# Side-chain changes in an antibody Fv against a Pseudomonas helix-turn-helix protein

The site on this Pseudomonas helix-turn-helix protein, which may be one domain of a larger chain, poses a mixed chemical problem. A loop containing aspartate, proline and glycine lies between helices bearing both aliphatic and polar side chains, so a binder must cover nonpolar surface while replacing hydrogen bonds to water. All structures and binding outcomes here come from calculation, not experiment.

Target sequence: MDVKQAFGIALRNARKRQKLTQEDFSIVSSRTYLSCLERGTKAVSLEKVVELTERLGIHPLALIVETFLVIDPGLDLEQLVDSVKSEMKKPS

Starting Fv: VH: QVQLVESGGGLVQPGGSLRLSCAASGFTFSDYGMSWVRQAPGKGLEWVSAIRNDLGVTYYADSVKGRFTISRDNSKNTLYLQMNSLRAEDTAVYYCARIQYDSNSGSYFDVWGQGTLVTVSS VL: QSALTQPASVSGSPGQSITISCTGTSSVVGAIDYASWYQQHPGKAPKLMIYGVNKRPSGVSNRFSGSKSGNTASLTISGLQAGDEADYYCSSKSYFGSSFVFGTGTKVEIK

A model of the two together, with the target as the first chain:
């Protein structure tokens, strides 16, 4: 799967963990648009991620992190966090 | 000590179904993503499917999507492949493989089973 | 059709060095940075020899080395021995994709 499909899975998982339907998002985004995002047929902007995660009650990074965990079948959260920490310690 | 053992292969007619199992031992099964890789007689390796250890996410090659279902039971340290609507081109040795990850290397298959033969023939 | 192309066979004499190439198509450009290599003897399971282009797992001889240049990964076997006679497969996964791809495979022959 590609990044759009992985984001769609992460969004659906996050929505279902909060026990929300696609209709519960209708004020923030149309149901048709949410369905496209969850199926991975449309790209998402960082601004839209902020809007969606505000409705979900989670930090935007939680959705982005899960997206990249989905992309890589062998990657877990601890490994991803360690990689980010390592990169941020590199001198400019 | 780290070991993967496949079972469930056999002879089946086209259109039939078969379920493969892979028993894992010597490591914490629930910490690893897992994969099925197949090899037709006299041919190369072909990736078939993968499953994460978490998040409920599965992955399929286009050639098997809709016909095969990968699953796992972490309480039994067992990986499964349910194969439906089998075709002659599905004839292969099916290997179970453990997915390993390294931040500078990506994902790769560090442990393999010995394989189980599936023959789809009239 | 594989997106990773290898020569069908490579041969060498005992003690020589040989190199097996693995070239990606445009769909796997950049994925070569994550190449892994698998050795398979007849009737046996594949065995990981190299990961991350050039890293050896514990227990793999330092006669096996990996490199890359452009969109081509290479496996080099130095000091060829009879036990090196096998099929060799490269593999890669797109950095932002979830599908794995195996190369077409190379038979190594000792003459």

Numbering is sequential along each chain and follows no antibody scheme. Each step modifies the parent, meaning the best design so far, and is compared with it.

## Step 1: heavy-chain R52Y and Y101T

In CDR-H2, R52 hydrogen-bonds to the backbone of target L69, D72 and L75 and lies against L69 and P73. In CDR-H3, Y101 covers target D72, G74, L75 and Q79. The pair ranks far lower, and no reliable complex is predicted. Tyrosine probably cannot replace arginine's array of hydrogen-bond donors, although losing the ring at 101 may also matter.

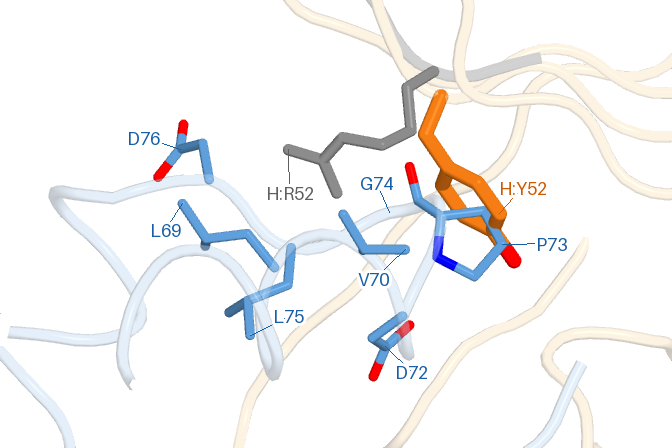
Heavy-chain R52Y overlaid on the parent's pose near target L69, D72 and L75, with the old side chain gray, the new one orange and target residues blue. Each close-up shows one of several predicted models, with close polar atoms joined by dashes; some don't hold up in repeat predictions, and the text doesn't count them.

## Step 2: heavy-chain T58S and Y59R

T58 in CDR-H2 grazes target M1, while Y59 rests on M1 and P73 and hydrogen-bonds to the V70 backbone. The calculation strongly disfavors these changes and yields no dependable pose. Loss of the aromatic packing is the likelier cause, but the two effects are not separated.

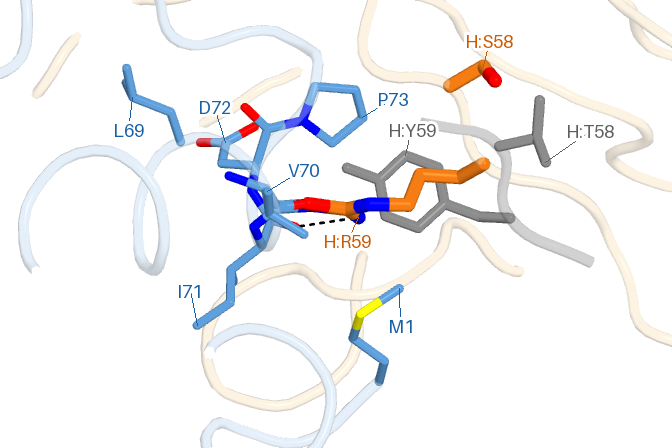
Heavy-chain T58S and Y59R beside target M1, V70 and P73.

## Step 3: heavy-chain Y101H and S103N

Y101 spans target D72, G74, L75 and Q79, whereas its CDR-H3 neighbor S103 only brushes target S83. The modelled interface improves, and both changes are carried forward. H101 still covers G74, L75 and Q79, and it hydrogen-bonds to D72 and, through its backbone, to Q79. N103 leans on Q79 and bonds to that residue's backbone. These polar contacts plausibly explain the joint gain.

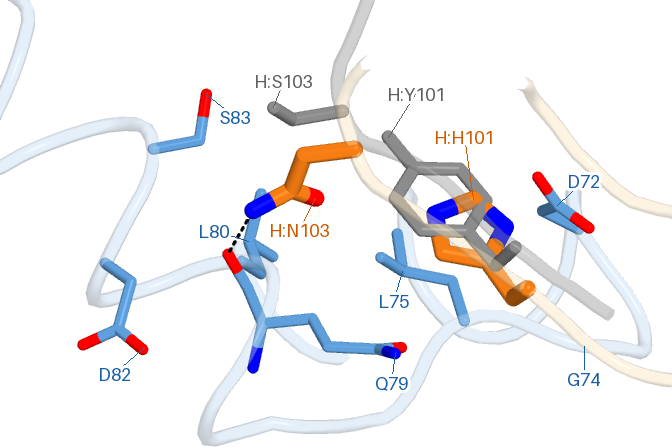
Heavy-chain Y101H and S103N with target D72, Q79 and S83.

## Step 4: heavy-chain L55F and Y59V

L55 in CDR-H2 sits against target E66 and L69, its backbone bonded to N13. Y59 engages target M1, V70 and P73. This variant underperforms badly in silico and cannot be placed with confidence. Phenylalanine may fit poorly, and valine lacks tyrosine's reach and hydroxyl; either could be responsible.

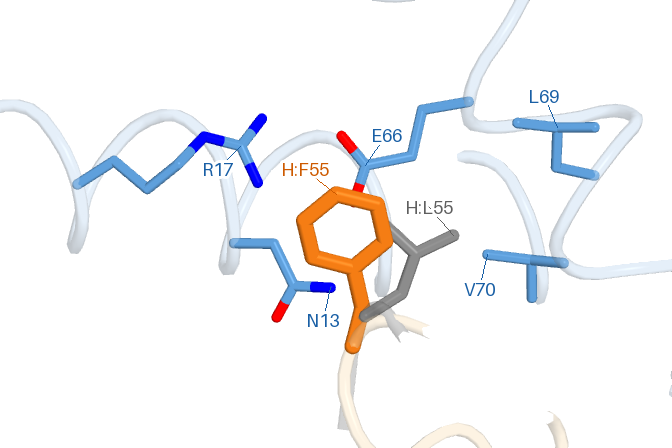
Heavy-chain L55F overlaid on the parent's pose near target N13, E66 and L69.

## Step 5: heavy-chain V57I and light-chain G97R

Heavy-chain V57 contacts target V70, and light-chain G97 in CDR-L3 skims target M1. The ranking is essentially unchanged, so the parent stays. I57 keeps the V70 contact, while R97 only grazes target M1, D2 and I71. Gains elsewhere, including a bond from light-chain K93 to target I71, may offset losses such as the bond from heavy-chain L55 to target N13.

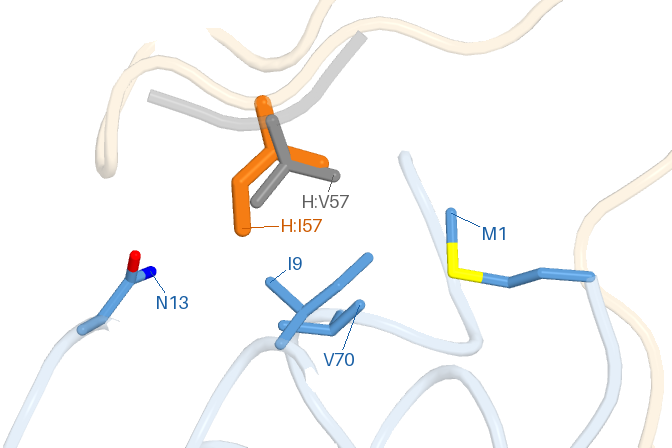
Heavy-chain V57I beside target V70.

## Step 6: heavy-chain G33N

G33 in CDR-H1 makes marginal contact with target P73. Asparagine ranks far lower, leaving the pose uncertain. There may be no room for its side chain so near the proline.

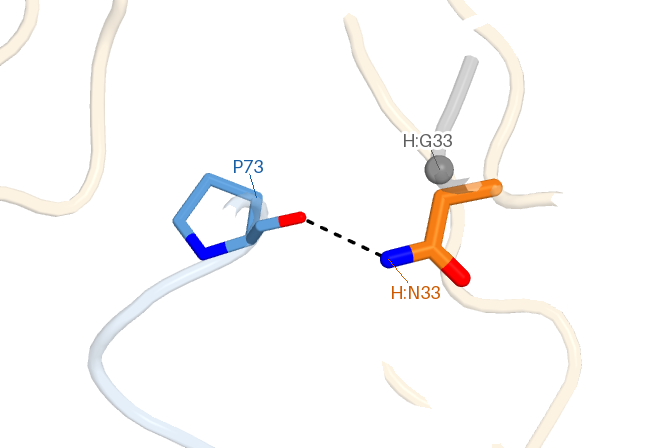
Heavy-chain G33N next to target P73.

## Step 7: light-chain K93F

K93 in CDR-L3 lies against target D72. Phenylalanine is favored by the calculation and joins the parent. Its ring covers target I71, D72 and P73. Heavy-chain A50 and I99 also gain contact with P73, and light-chain Y95 with I71. A broad nonpolar face apparently suits this loop better than a flexible cation, despite the nearby aspartate.

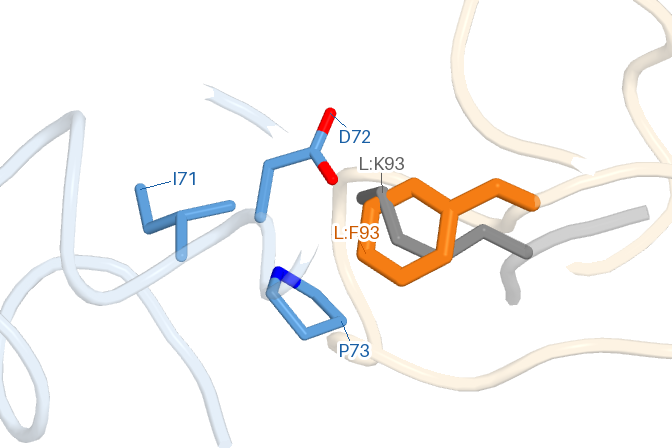
Light-chain K93F with target I71, D72 and P73.

## Step 8: heavy-chain L55N

L55 touches target E66 and L69 and bonds through its backbone to N13. With asparagine, the modelled interaction gets much weaker. N55 merely brushes target N13, E66 and V70, suggesting that a polar group of similar size cannot reproduce leucine's packing.

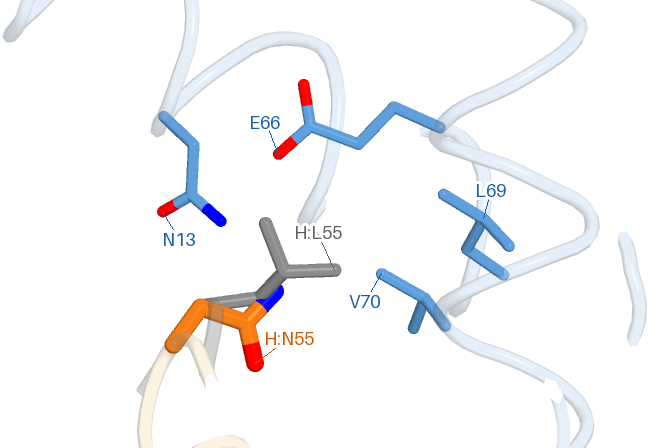
Heavy-chain L55N among target N13, E66, L69 and V70.

## Step 9: heavy-chain A50Q

The methyl group of A50 in CDR-H2 meets target P73. The modelled interface deteriorates sharply. Q50 still touches the proline, but light-chain F100 loses it, and heavy-chain L55 loses target L69. The longer side chain probably displaces surrounding contacts.

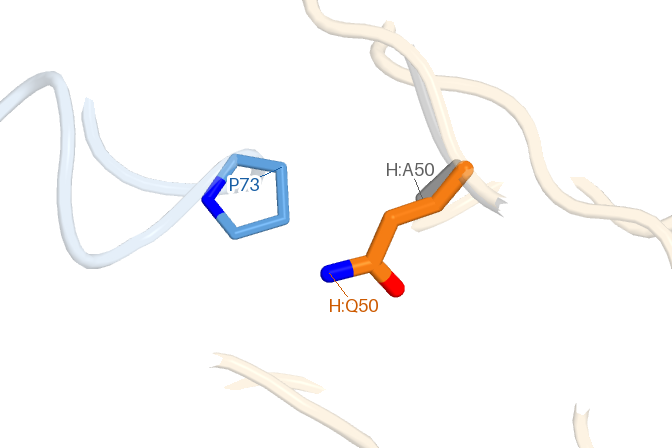
Heavy-chain A50Q beside target P73.

## Step 10: heavy-chain L55S

The parent's leucine rests on target E66 and L69, with a backbone bond to N13. Serine is heavily disfavored by the calculation, and no trustworthy pose emerges. It is presumably too small and polar to cover this helical surface.

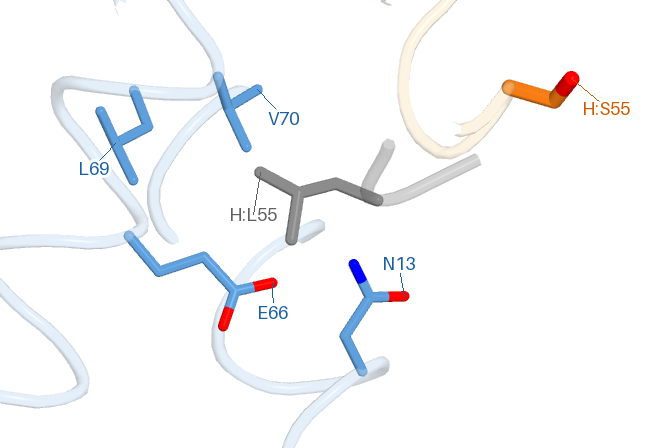
Heavy-chain L55S overlaid on the parent's pose near target N13, E66 and L69.

## Step 11: heavy-chain N103P

N103 lies against target Q79 and hydrogen-bonds to its backbone. The proline variant ranks far below the parent. P103 scarcely reaches Q79. Proline cannot donate a hydrogen bond and may also distort CDR-H3.

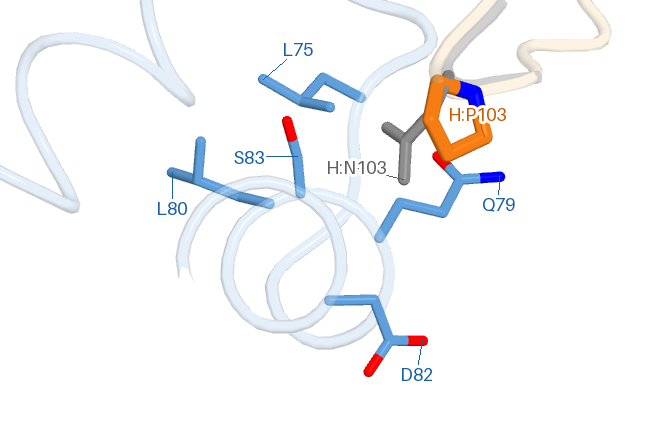
Heavy-chain N103P near target Q79 and S83.

## Step 12: heavy-chain L55R and N103H

L55 engages target N13, E66 and L69, while N103 holds target Q79. Together the changes underperform greatly in silico. R55 keeps the L69 contact and forms a salt bridge with E66, but approaches the like-charged target R17. H103 touches target S83 instead of Q79. Repulsion, the lost Q79 bond or both may outweigh the salt bridge.

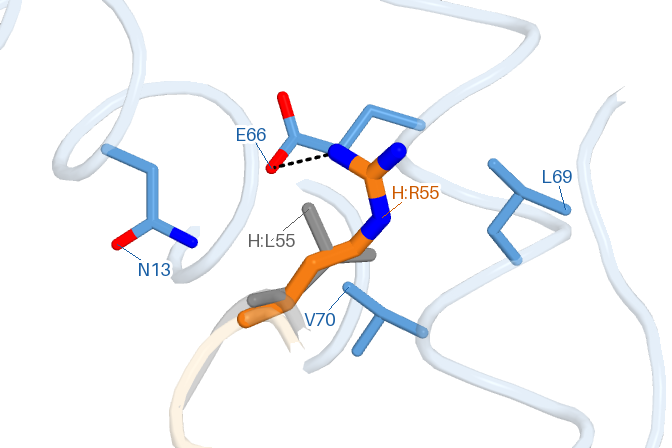
Heavy-chain L55R with target N13, E66 and L69.

## Step 13: heavy-chain D102N and S107L

Within CDR-H3, D102 grazes target Q79 and S107 hydrogen-bonds to target D72. The pair ranks much lower and gives no reliable complex. Replacing a small hydroxyl partner of aspartate with a bulky hydrocarbon is a plausible cause, though neither change is tested alone.

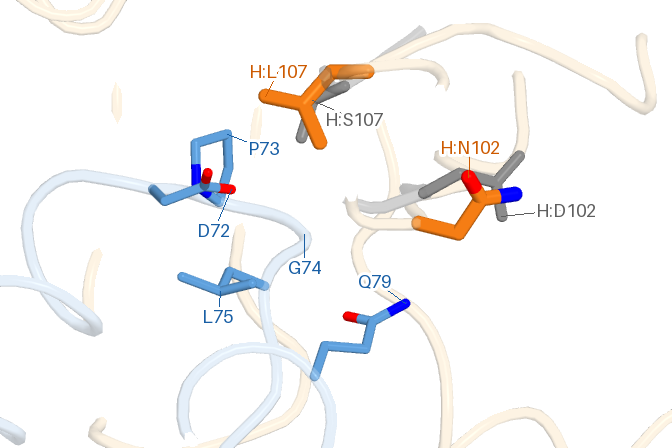
Heavy-chain D102N and S107L near target D72 and Q79.

## Step 14: light-chain F96S and G97T

In the current parent, F96 in CDR-L3 only skims target M1 and D2, and G97 shares a backbone-to-backbone hydrogen bond with M1. The variant outperforms in silico and becomes the parent. S96 and T97 repeat their predecessors' contacts, while light-chain S98 loses its packing against M1. The contacts do not explain the gain.

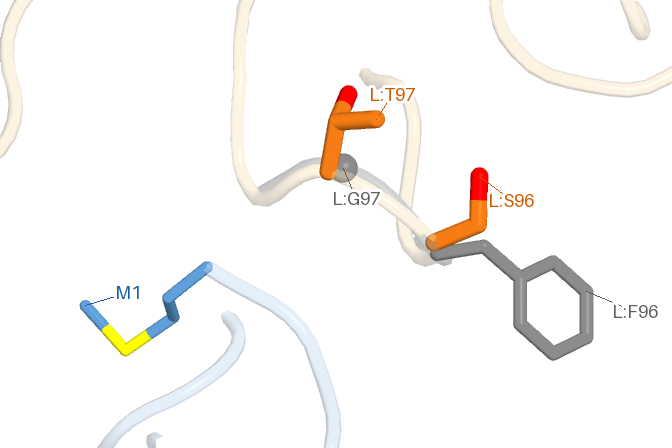
Light-chain F96S and G97T beside target M1.

## Step 15: light-chain F93V

F93 now covers target D72 and P73. The modelled interaction gets far weaker with valine. V93 touches only P73, and heavy-chain A50, R52 and I99 all lose that proline, although heavy-chain H101 gains a bond to the target G74 backbone. Nonpolar character alone seems insufficient; the ring's size and shape probably support the surrounding packing.

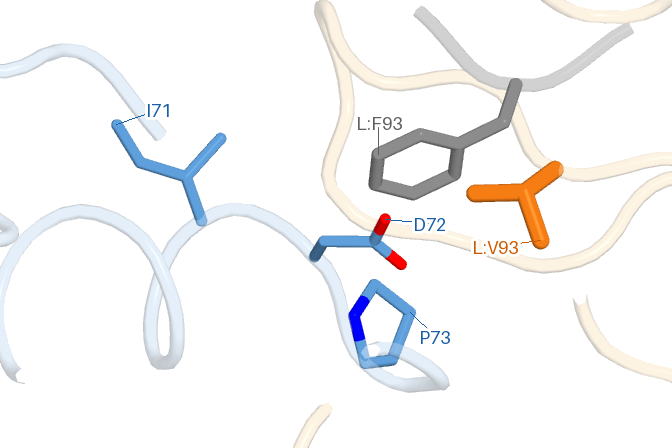
Light-chain F93V with target I71, D72 and P73.

## Step 16: light-chain Y95S and S99K

In CDR-L3, Y95 lies against target D72 and hydrogen-bonds to it, while S99 has no consistent target contact. The variant ranks about level, and the parent is retained. K99 likewise finds no steady partner, but light-chain S95 and S96 form backbone bonds with target M1, which S98 again rests against. These contacts may compensate for those lost at D72.

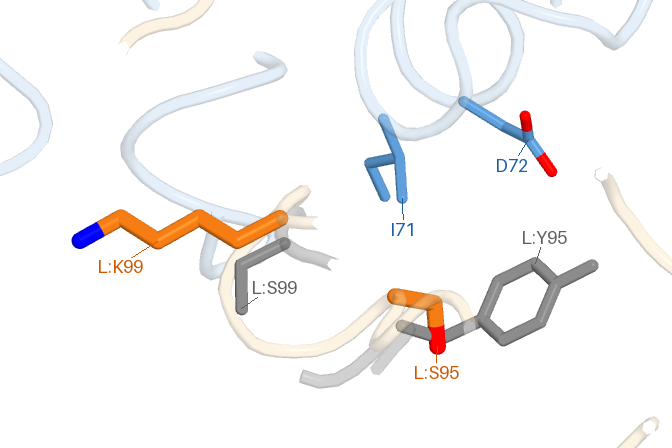
Light-chain Y95S and S99K with target I71 and D72.

## Step 17: heavy-chain H101W and D102Y

H101 covers target G74, L75 and Q79, bonding to Q79 through both side chain and backbone. D102 brushes the same glutamine. The modelled interface deteriorates. W101 keeps the packing and bonds to target D72, Y102 stays peripheral, and some contacts appear around target I71 and G74. However, heavy-chain positions 101 and 103 lose their Q79 bonds, and L55 its bond to target N13, which probably costs more.

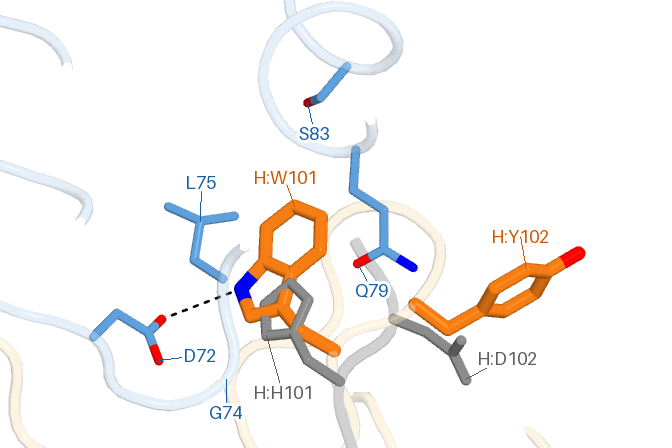
Heavy-chain H101W and D102Y near target D72, G74, L75 and Q79.

## The resulting design

The best design comes from step 14 and carries heavy-chain Y101H and S103N with light-chain K93F, F96S and G97T. It ranks far higher than the starting Fv, and its interface is predicted with confidence.

Final Fv: VH: QVQLVESGGGLVQPGGSLRLSCAASGFTFSDYGMSWVRQAPGKGLEWVSAIRNDLGVTYYADSVKGRFTISRDNSKNTLYLQMNSLRAEDTAVYYCARIQHDNNSGSYFDVWGQGTLVTVSS VL: QSALTQPASVSGSPGQSITISCTGTSSVVGAIDYASWYQQHPGKAPKLMIYGVNKRPSGVSNRFSGSKSGNTASLTISGLQAGDEADYYCSSFSYSTSSFVFGTGTKVEIK

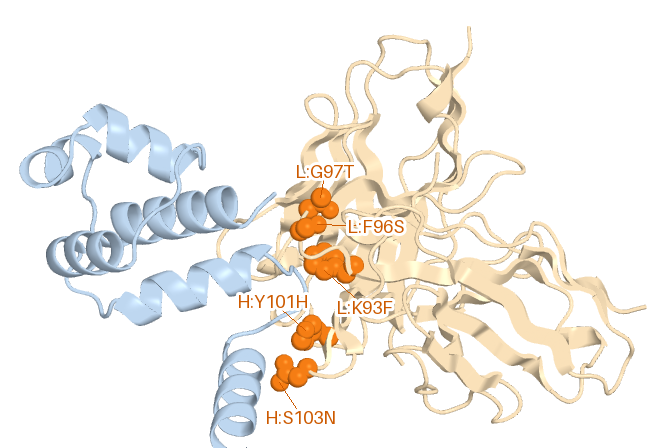
The whole final complex, with the target pale blue, the binder pale orange and side chains that differ from the start as orange spheres.

## What this target wants from a binder

The predictions favor a close-fitting enclosure around target P73, with an aromatic ring at light-chain 93 and small residues at heavy-chain 33 and 50. Heavy-chain Y59 and I99 and light-chain F100 complete it. Heavy-chain R52 supplies hydrogen bonds to the nearby target backbone, and S107 to target D72, although R52, Y59 and S107 are tested only in paired changes.

On the flanking helices, the calculation prefers leucine at heavy-chain 55 against target E66 and L69, and the polar pair of heavy-chain H101 and N103 at target Q79. Light-chain positions 95 to 97 and 99 appear more tolerant.

The predictions argue against added bulk at heavy-chain 33 or 50, a small aliphatic residue at light-chain 93, polar replacements at heavy-chain 55, and changes that give up the hydrogen bonds to target Q79.